The target was an integrase SAM-like N-terminal domain-containing protein from an unclassified Oleiphilus.

Target sequence: MDAKIVLDEAQPGLADRMTKVCQKNALCERTFHTYEQWIAQYLTFNGLSNPFSLNEKNVKEFLRHVTRRLSPSRARLNQARQALEFFYSQVLKRPLEESAYALPSSK

Starting nanobody, numbered sequentially along its chain: EVQLVESGGGLVQAGGSLRLSCVASGIDISDHPTAWYRQPPGNERDWVATIYGESINYADSVKGRFTVSRDNAKNTLYLQMNSLEPEDTATYYCWDYRSDIWGQGTLVTVSS

In silico complex, binder last:
């Protein structure tokens, strides 16, 4: 499913909002697309629930899932965390506690 | 034209209560996320609370003292502030997700 379609199913108008916020924050196109893909995966992982109904637990569970199931590089895992931090703080304007974004130790 | 207008700010003694209102026009704030933020003098805007449907989330610093509510018939968001402390001194803003618009703010000053 296209990332923009996933975003809009979870919250109407979210894809456009994310584009506008990314432009306002001067994110390059490559960074924006990376963030968009991570947020779409996050929302899909949570059953397309509205992101305002999700919380710190959902972010923790997603990052744990990414670590265990996708075995990403450290850089990729940091990108996922950065995408989620940007999403909640800048796009939704509903910041989460920092503990939500804790990454597992590298092994 | 979309507008958000906060009101109800003023000077109050520590331990007191105050109720802020945010009246929206040009949009319907029902069924969309709306929030309160505050900006203490010389500091960044801090999140206070967000309401979406039945889901209400509060910053830890205000939990148990502040209550958010919404009157859909009046298109108005409220912030009931109890047990006020000098640290609550700030300009309080409402924000609407749908319009991505901020109000002009209302100043709350809590004296010791």
């Amino acid at each position: 499913m296209d990332a923009k379609i996933v975003l809009d199913e979870a919250q109407p108008g979210l894809a456009d909002r994310m584009t506008k916020v990314c432009q306002k924050n001067a994110l390059c196109e490559r960074t924006f697309h990376t963030y968009e893909q991570w947020i779409a995966q996050y929302l899909t992982f949570n059953g397309l629930s509205n992101p305002f109904s999700l919380n710190e637990k959902n972010v923790k569970e997603f990052l744990r899932h990414v670590t265990r199931r996708l075995s990403p590089s450290r850089a990729r895992l940091n990108q996922a965390r950065q995408a989620l931090e940007f999403f909640y703080s800048q796009v939704l304007k509903r910041p989460l506690e920092e503990s939500a974004y804790a990454l597992p130790s590298s092994k | 034209e979309v507008q958000l207008v906060e009101s109800g700010g003023g000077l109050v003694q520590a331990g007191g209560s105050l109720r802020l209102s945010c009246v929206a026009s040009g949009i319907d704030i029902s069924d969309h996320p709306t929030a309160w933020y505050r900006q203490p003098p010389g500091n960044e805007r801090d999140w206070v609370a967000t309401i979406y449907g039945e889901s209400i989330n509060y910053a830890d610093s205000v939990k148990g003292r502040f209550t958010v509510s919404r009157d859909n018939a009046k298109n108005t968001l409220y912030l009931q502030m109890n047990s006020l402390e000098p640290e609550d001194t700030a300009t309080y803003y409402c924000w609407d997700y749908r319009s991505d618009i901020w109000g002009q703010g209302t100043l709350v000053t809590v004296s010791s």

All structures and binding effects here were computed rather than measured, and they may be mistaken.

The first variant was W95E/R98Q, in the binder's CDR3 loop. Trp95 had rested against the target's Leu92 and Lys93, while Arg98 only grazed target Arg17. The pair was predicted to impair binding severely, and no reliable binding arrangement emerged. Putting a charged carboxylate against leucine and the hydrocarbon stem of lysine was a plausible cause, although the two replacements were not separated.

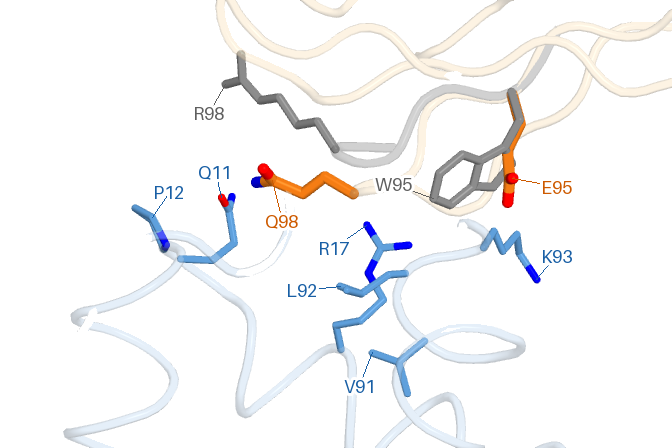
W95E/R98Q overlaid on the starting pose, with old side chains in gray, new ones in orange, and target residues including Arg17, Leu92 and Lys93 in blue. The close-ups each come from a single predicted structure, whose polar contacts are dashed; a bond that most other predictions lack is treated as absent in the text.

W95Q/D100W, also made from the starting design, replaced the same tryptophan along with binder Asp100, which had lain against target Arg17 and formed a salt bridge with it. This too was predicted to impair binding greatly. The nanobody could not be placed with confidence, perhaps because it had given up both an aromatic surface and a favorable charge pair.

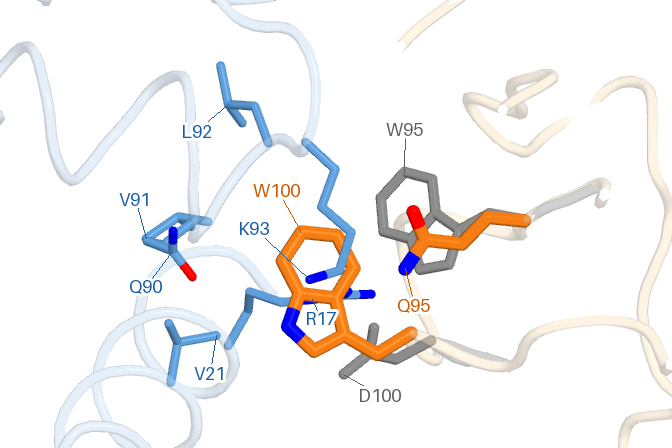
W95Q/D100W overlaid on the starting pose, near target Arg17, Leu92 and Lys93.

In S55L/Y97A, the binder's Ser55 in CDR2 had merely brushed target Phe52. Its Tyr97 had contacted target Gln11, Arg17 and Phe52, with a hydrogen bond from its backbone to Arg17. The prediction was for strongly impaired binding, with no dependable pose. Alanine cannot fill the space of an aromatic ring, making position 97 the likelier source of trouble.

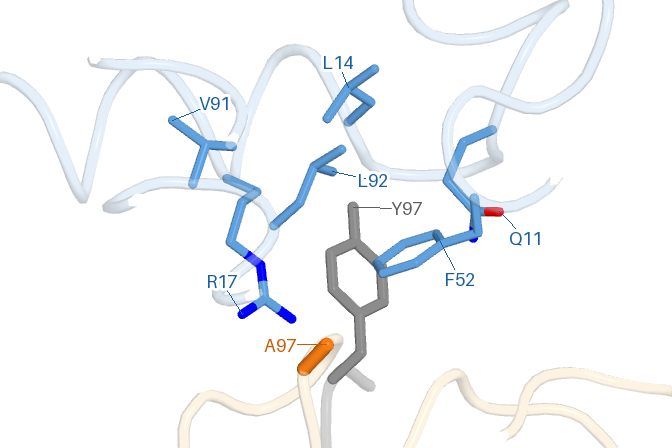
Y97A superimposed on the starting pose, among target Gln11, Leu14, Arg17 and Phe52.

Y52K/S55M changed the lightly engaged Ser55 together with binder Tyr52, which had hydrogen-bonded to target Asn50 and leaned on both Asn50 and Phe52. Binding was predicted to be heavily impaired, and the geometry of the complex was uncertain. A flexible, charged lysine was probably a poor substitute for a ring beside the target's phenylalanine, though methionine may have contributed.

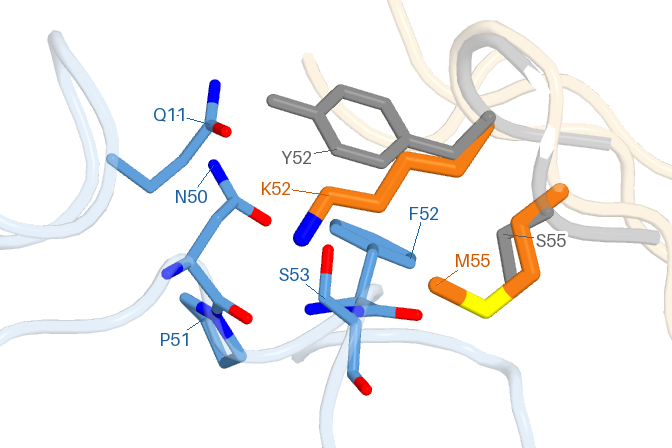
Y52K/S55M laid over the starting pose, beside target Asn50, Phe52 and Ser53.

P33L/D100W altered the binder's CDR1 proline, which had touched target Phe52, and its Asp100, the partner of target Arg17. Together these replacements were predicted to impair binding sharply. No convincing complex was found. Leucine may have crowded the contact or changed the loop's shape, and tryptophan could not supply aspartate's charge.

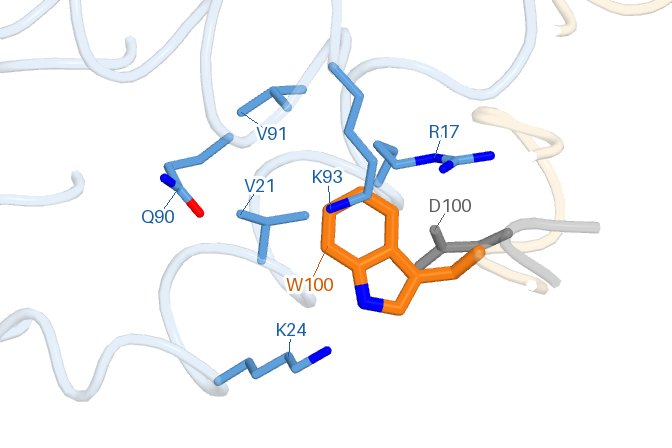
D100W overlaid on the starting pose, with target Arg17, Val21 and Lys24.

D31S/Y97F combined a change at binder Asp31, which had no consistent target contact, with removal of the hydroxyl from Tyr97, the ring against target Gln11, Arg17 and Phe52. This variant was predicted to improve binding and became the current lead.

Phe97 kept the tyrosine's contacts and also reached target Leu14. Binder Pro33 now met target Gln11, Ser55 met target Ser53, and the Arg98 backbone hydrogen-bonded to target Arg17, while binder Thr50 and Trp95 lost touch with target Arg94 and Leu92, respectively. A less polar ring may have settled more easily beside Leu14, but an indirect effect of Ser31 could not be excluded.

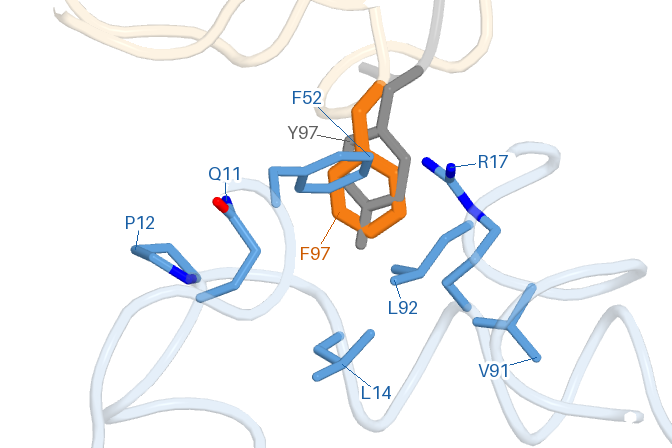
Y97F among target Gln11, Leu14, Arg17 and Phe52.

S55T added a methyl group to the binder serine now lying against target Ser53. On its own, it was predicted to improve binding, and it was carried forward. Thr55 touched the same target residue, so the contacts did not explain the gain. Its branched side chain might have fitted more snugly or steadied CDR2.

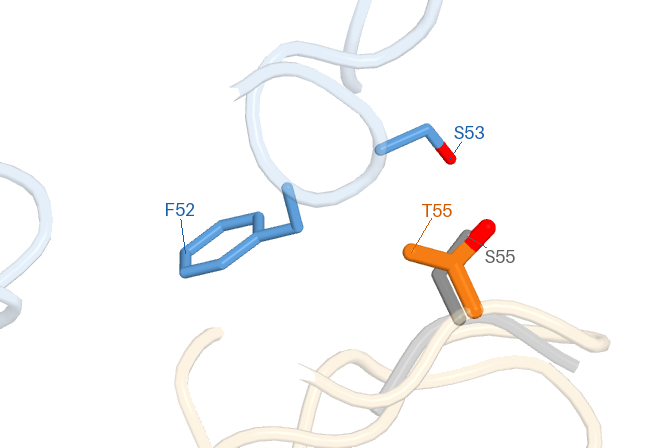
S55T beside target Phe52 and Ser53.

T55F/W95S enlarged that threonine next to target Ser53 and shrank binder Trp95, which still lay along target Lys93. The combination was predicted to impair binding badly and gave no trustworthy pose. Serine probably left the lysine's stem uncovered, while phenylalanine may have been too bulky for position 55.

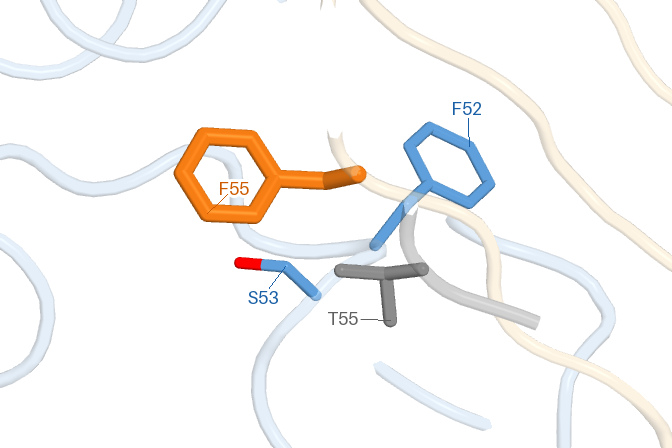
T55F beside target Phe52 and Ser53.

W95Y/F97W exchanged aromatic residues in CDR3. In the current lead, Trp95 contacted target Lys93, and Phe97 sat among target Gln11, Leu14, Arg17 and Phe52. Improved binding was predicted, and both replacements were kept.

Tyr95 stayed against Lys93 and added a hydrogen bond to target Arg17. Trp97 preserved the phenylalanine's contacts, extended to target Leu92 and hydrogen-bonded to the backbone of target Val91. Elsewhere, binder Thr50 regained target Arg94, Pro33 left target Gln11, and Asn57 lost a hydrogen bond to the backbone of target Phe52. The likely advantage was that each new ring combined nonpolar surface with a well-placed polar group, a hydroxyl in tyrosine and an NH in tryptophan.

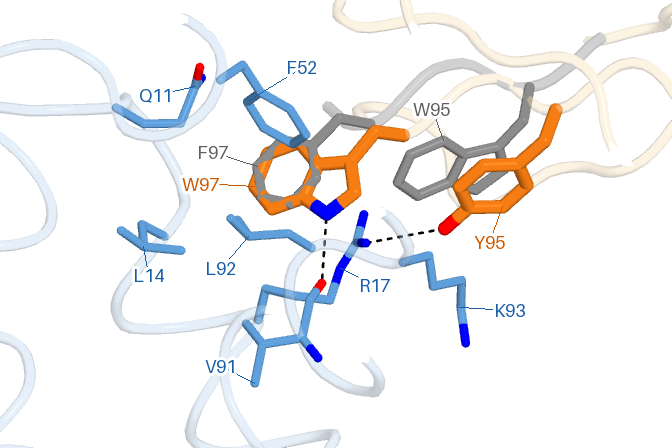
W95Y/F97W with target Leu14, Arg17, Phe52, Val91, Leu92 and Lys93.

W97F/R98Y put phenylalanine in place of the tryptophan that reached target Val91 and Leu92, and replaced binder Arg98, whose backbone bonded to target Arg17. Relative to the current lead, it was predicted to impair binding markedly. With no reliable pose to inspect, either loss of the larger ring or new aromatic bulk next door could have been responsible.

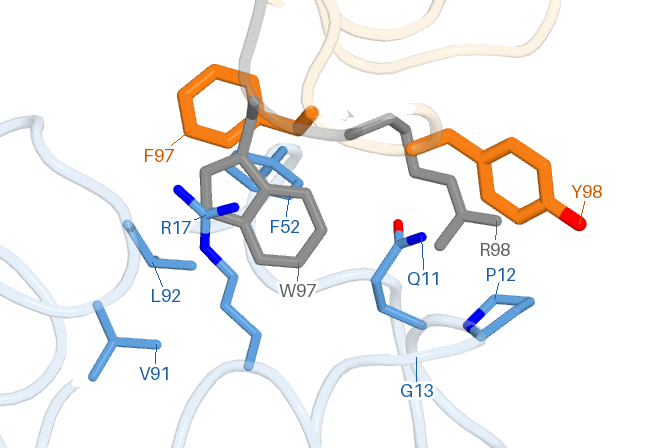
W97F/R98Y near target Gln11, Pro12, Arg17 and Val91.

I56K/R98Q changed binder Ile56, which had no persistent contact with the target, and Arg98, which engaged target Arg17 through its backbone. These replacements were predicted to improve binding, and the variant became the current lead.

Gln98 retained the backbone bond and added hydrogen bonds to target Gln11 and the backbone of target Pro12. Lys56 found no steady partner, and binder Thr50 slipped away from target Arg94. A neutral amide plausibly suited this loop of the target while removing a positive charge near Arg17, although its effect was not isolated from that of Lys56. Its acceptance here also pointed toward W95E as the problem in the first variant.

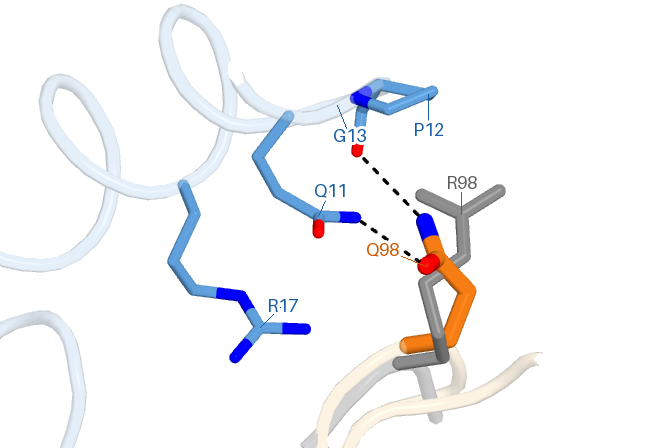
R98Q beside target Gln11, Pro12, Gly13 and Arg17.

W97Y/Q98E replaced both the tryptophan bonded to target Val91 and the glutamine bonded to target Gln11 and Pro12. Binding was predicted to be greatly impaired.

The nanobody shifted on the target. Tyr97 bonded to the backbone of target Leu92 instead of Val91 and no longer touched Gln11 or Leu14. Glu98 traded the glutamine's hydrogen bonds for a salt bridge with target Lys20, and binder Asp100 paired with target Lys24. Meanwhile, binder Pro33, Trp47 and Tyr52 lost, respectively, contact with target Phe52, contact with Pro95 and the hydrogen bond to Asn50. The new charge pairs apparently could not repay this wider disruption.

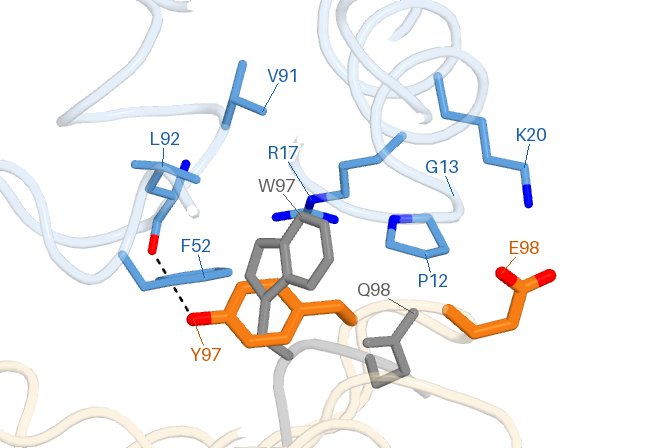
W97Y/Q98E with target Arg17, Lys20, Phe52 and Leu92.

W97F/S99A reduced the ring spanning target Leu14, Phe52 and Leu92, and trimmed binder Ser99, which only skimmed target Arg17. The variant was predicted to impair binding severely. Phe97 held on to target Arg17, Phe52 and Leu92 but lost Gln11, Leu14 and the bond to Val91, and Ala99 made no lasting contact. Binder Tyr95 also left target Lys93, and Gln98 lost its bond to target Pro12, although Asp100 gained a salt bridge with target Arg17. The smaller ring may have loosened the seating of CDR3 as a whole.

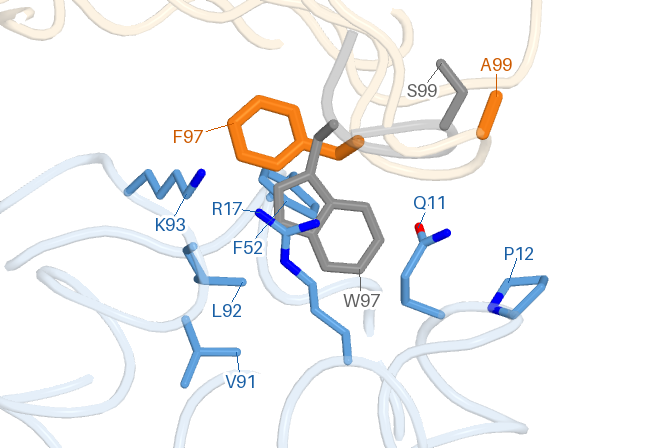
W97F/S99A near target Arg17, Phe52, Val91 and Leu92.

Y52N/Y95W changed two binder tyrosines: Tyr52, against target Asn50 and Phe52, and Tyr95, which bonded to target Arg17 and rested on Lys93. Strongly impaired binding was predicted.

Asn52 hydrogen-bonded to target Gln11 and Asn50 and still touched Phe52, but no longer nestled against Asn50. Trp95 contacted target Arg17 and Lys93 without the tyrosine's hydrogen bond. Binder Gln98 lost its bonds to target Gln11 and Pro12, while Asp100 formed a salt bridge with target Arg17. Since earlier leads had carried Trp95, losing the ring at position 52 was a reasonable suspect, though both replacements may have mattered.

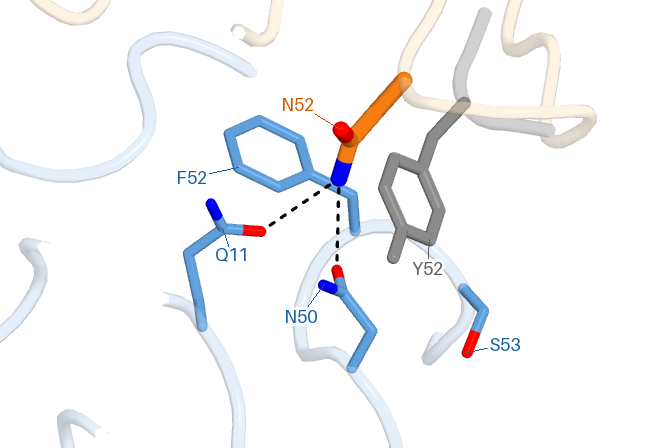
Y52N with target Gln11, Asn50, Phe52 and Ser53.

W97E/Q98H replaced the tryptophan lying against target Leu14, Phe52 and Leu92, along with the glutamine that reached target Gln11 and Pro12. The pair was predicted to impair binding drastically, leaving no well-defined complex. Even with target Arg17 nearby, a carboxylate was probably costly in such nonpolar surroundings, and histidine may not have reproduced glutamine's hydrogen bonds.

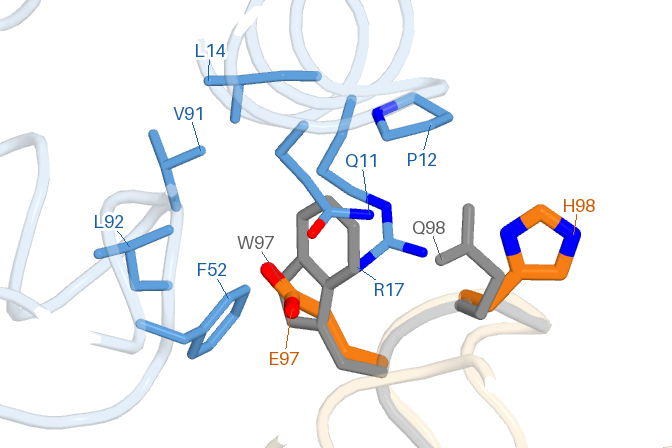
W97E/Q98H overlaid on the current lead's pose, among target Gln11, Pro12, Leu14, Arg17 and Phe52.

W97F alone changed the binder side chain that touched target Gln11, Leu14, Arg17, Phe52 and Leu92 and bonded to the Val91 backbone. This single replacement was predicted to impair binding greatly, and no reliable pose remained. Phenylalanine's smaller surface and lack of a ring NH were the likely reasons. It had served in earlier leads alongside Trp95, which suggested that the best ring at position 97 depended on its neighbors.

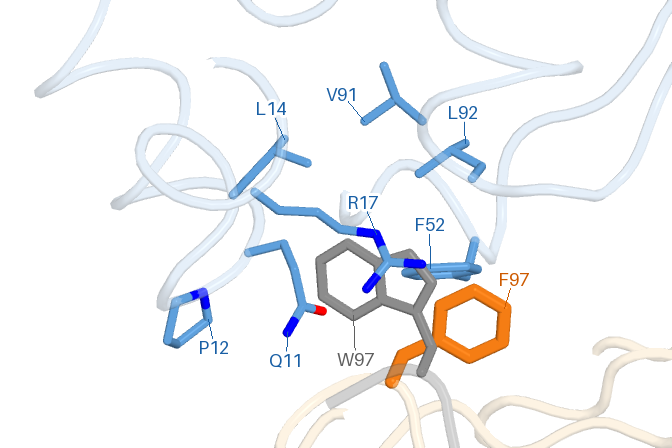
W97F among target Leu14, Arg17, Phe52, Val91 and Leu92.

The best design overall was the lead established by I56K/R98Q, which differed from the start by D31S/S55T/I56K/W95Y/Y97W/R98Q. Together these replacements were predicted to improve binding greatly, with a confidently modelled interface.

Final sequence: EVQLVESGGGLVQAGGSLRLSCVASGIDISSHPTAWYRQPPGNERDWVATIYGETKNYADSVKGRFTVSRDNAKNTLYLQMNSLEPEDTATYYCYDWQSDIWGQGTLVTVSS

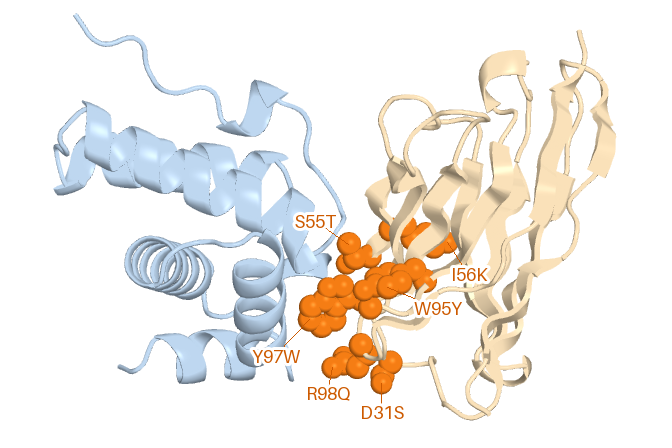
The whole final complex, with the target in pale blue, the binder in pale orange and side chains that differ from the start as orange spheres.

Against this target, the predictions most clearly favored tryptophan at binder position 97, where a broad ring could cover target Leu14, Phe52 and Leu92 and donate a hydrogen bond to the Val91 backbone. Around it they favored tyrosine at 95, between target Arg17 and Lys93, and neutral glutamine at 98, facing target Gln11 and Pro12, though both preferences came from paired replacements. In CDR2 they favored keeping Tyr52 against target Asn50 and Phe52, with a small threonine at 55 beside target Ser53.

The best design also retained binder Pro33 and Thr50 on target Phe52, Asn57 on target Arg94, and Asp100 on target Arg17, while framework Tyr37 and Trp47 held the target stretch from Lys93 to Pro95. The predictions argued against shrinking Trp97 and, with less certainty about individual causes, against nonaromatic residues at 52 or 95 and bulky ones at 55 or 100. They favored well-fitted aromatic rings supported by hydrogen bonds, and extra salt bridges did not rescue variants that had lost that fit.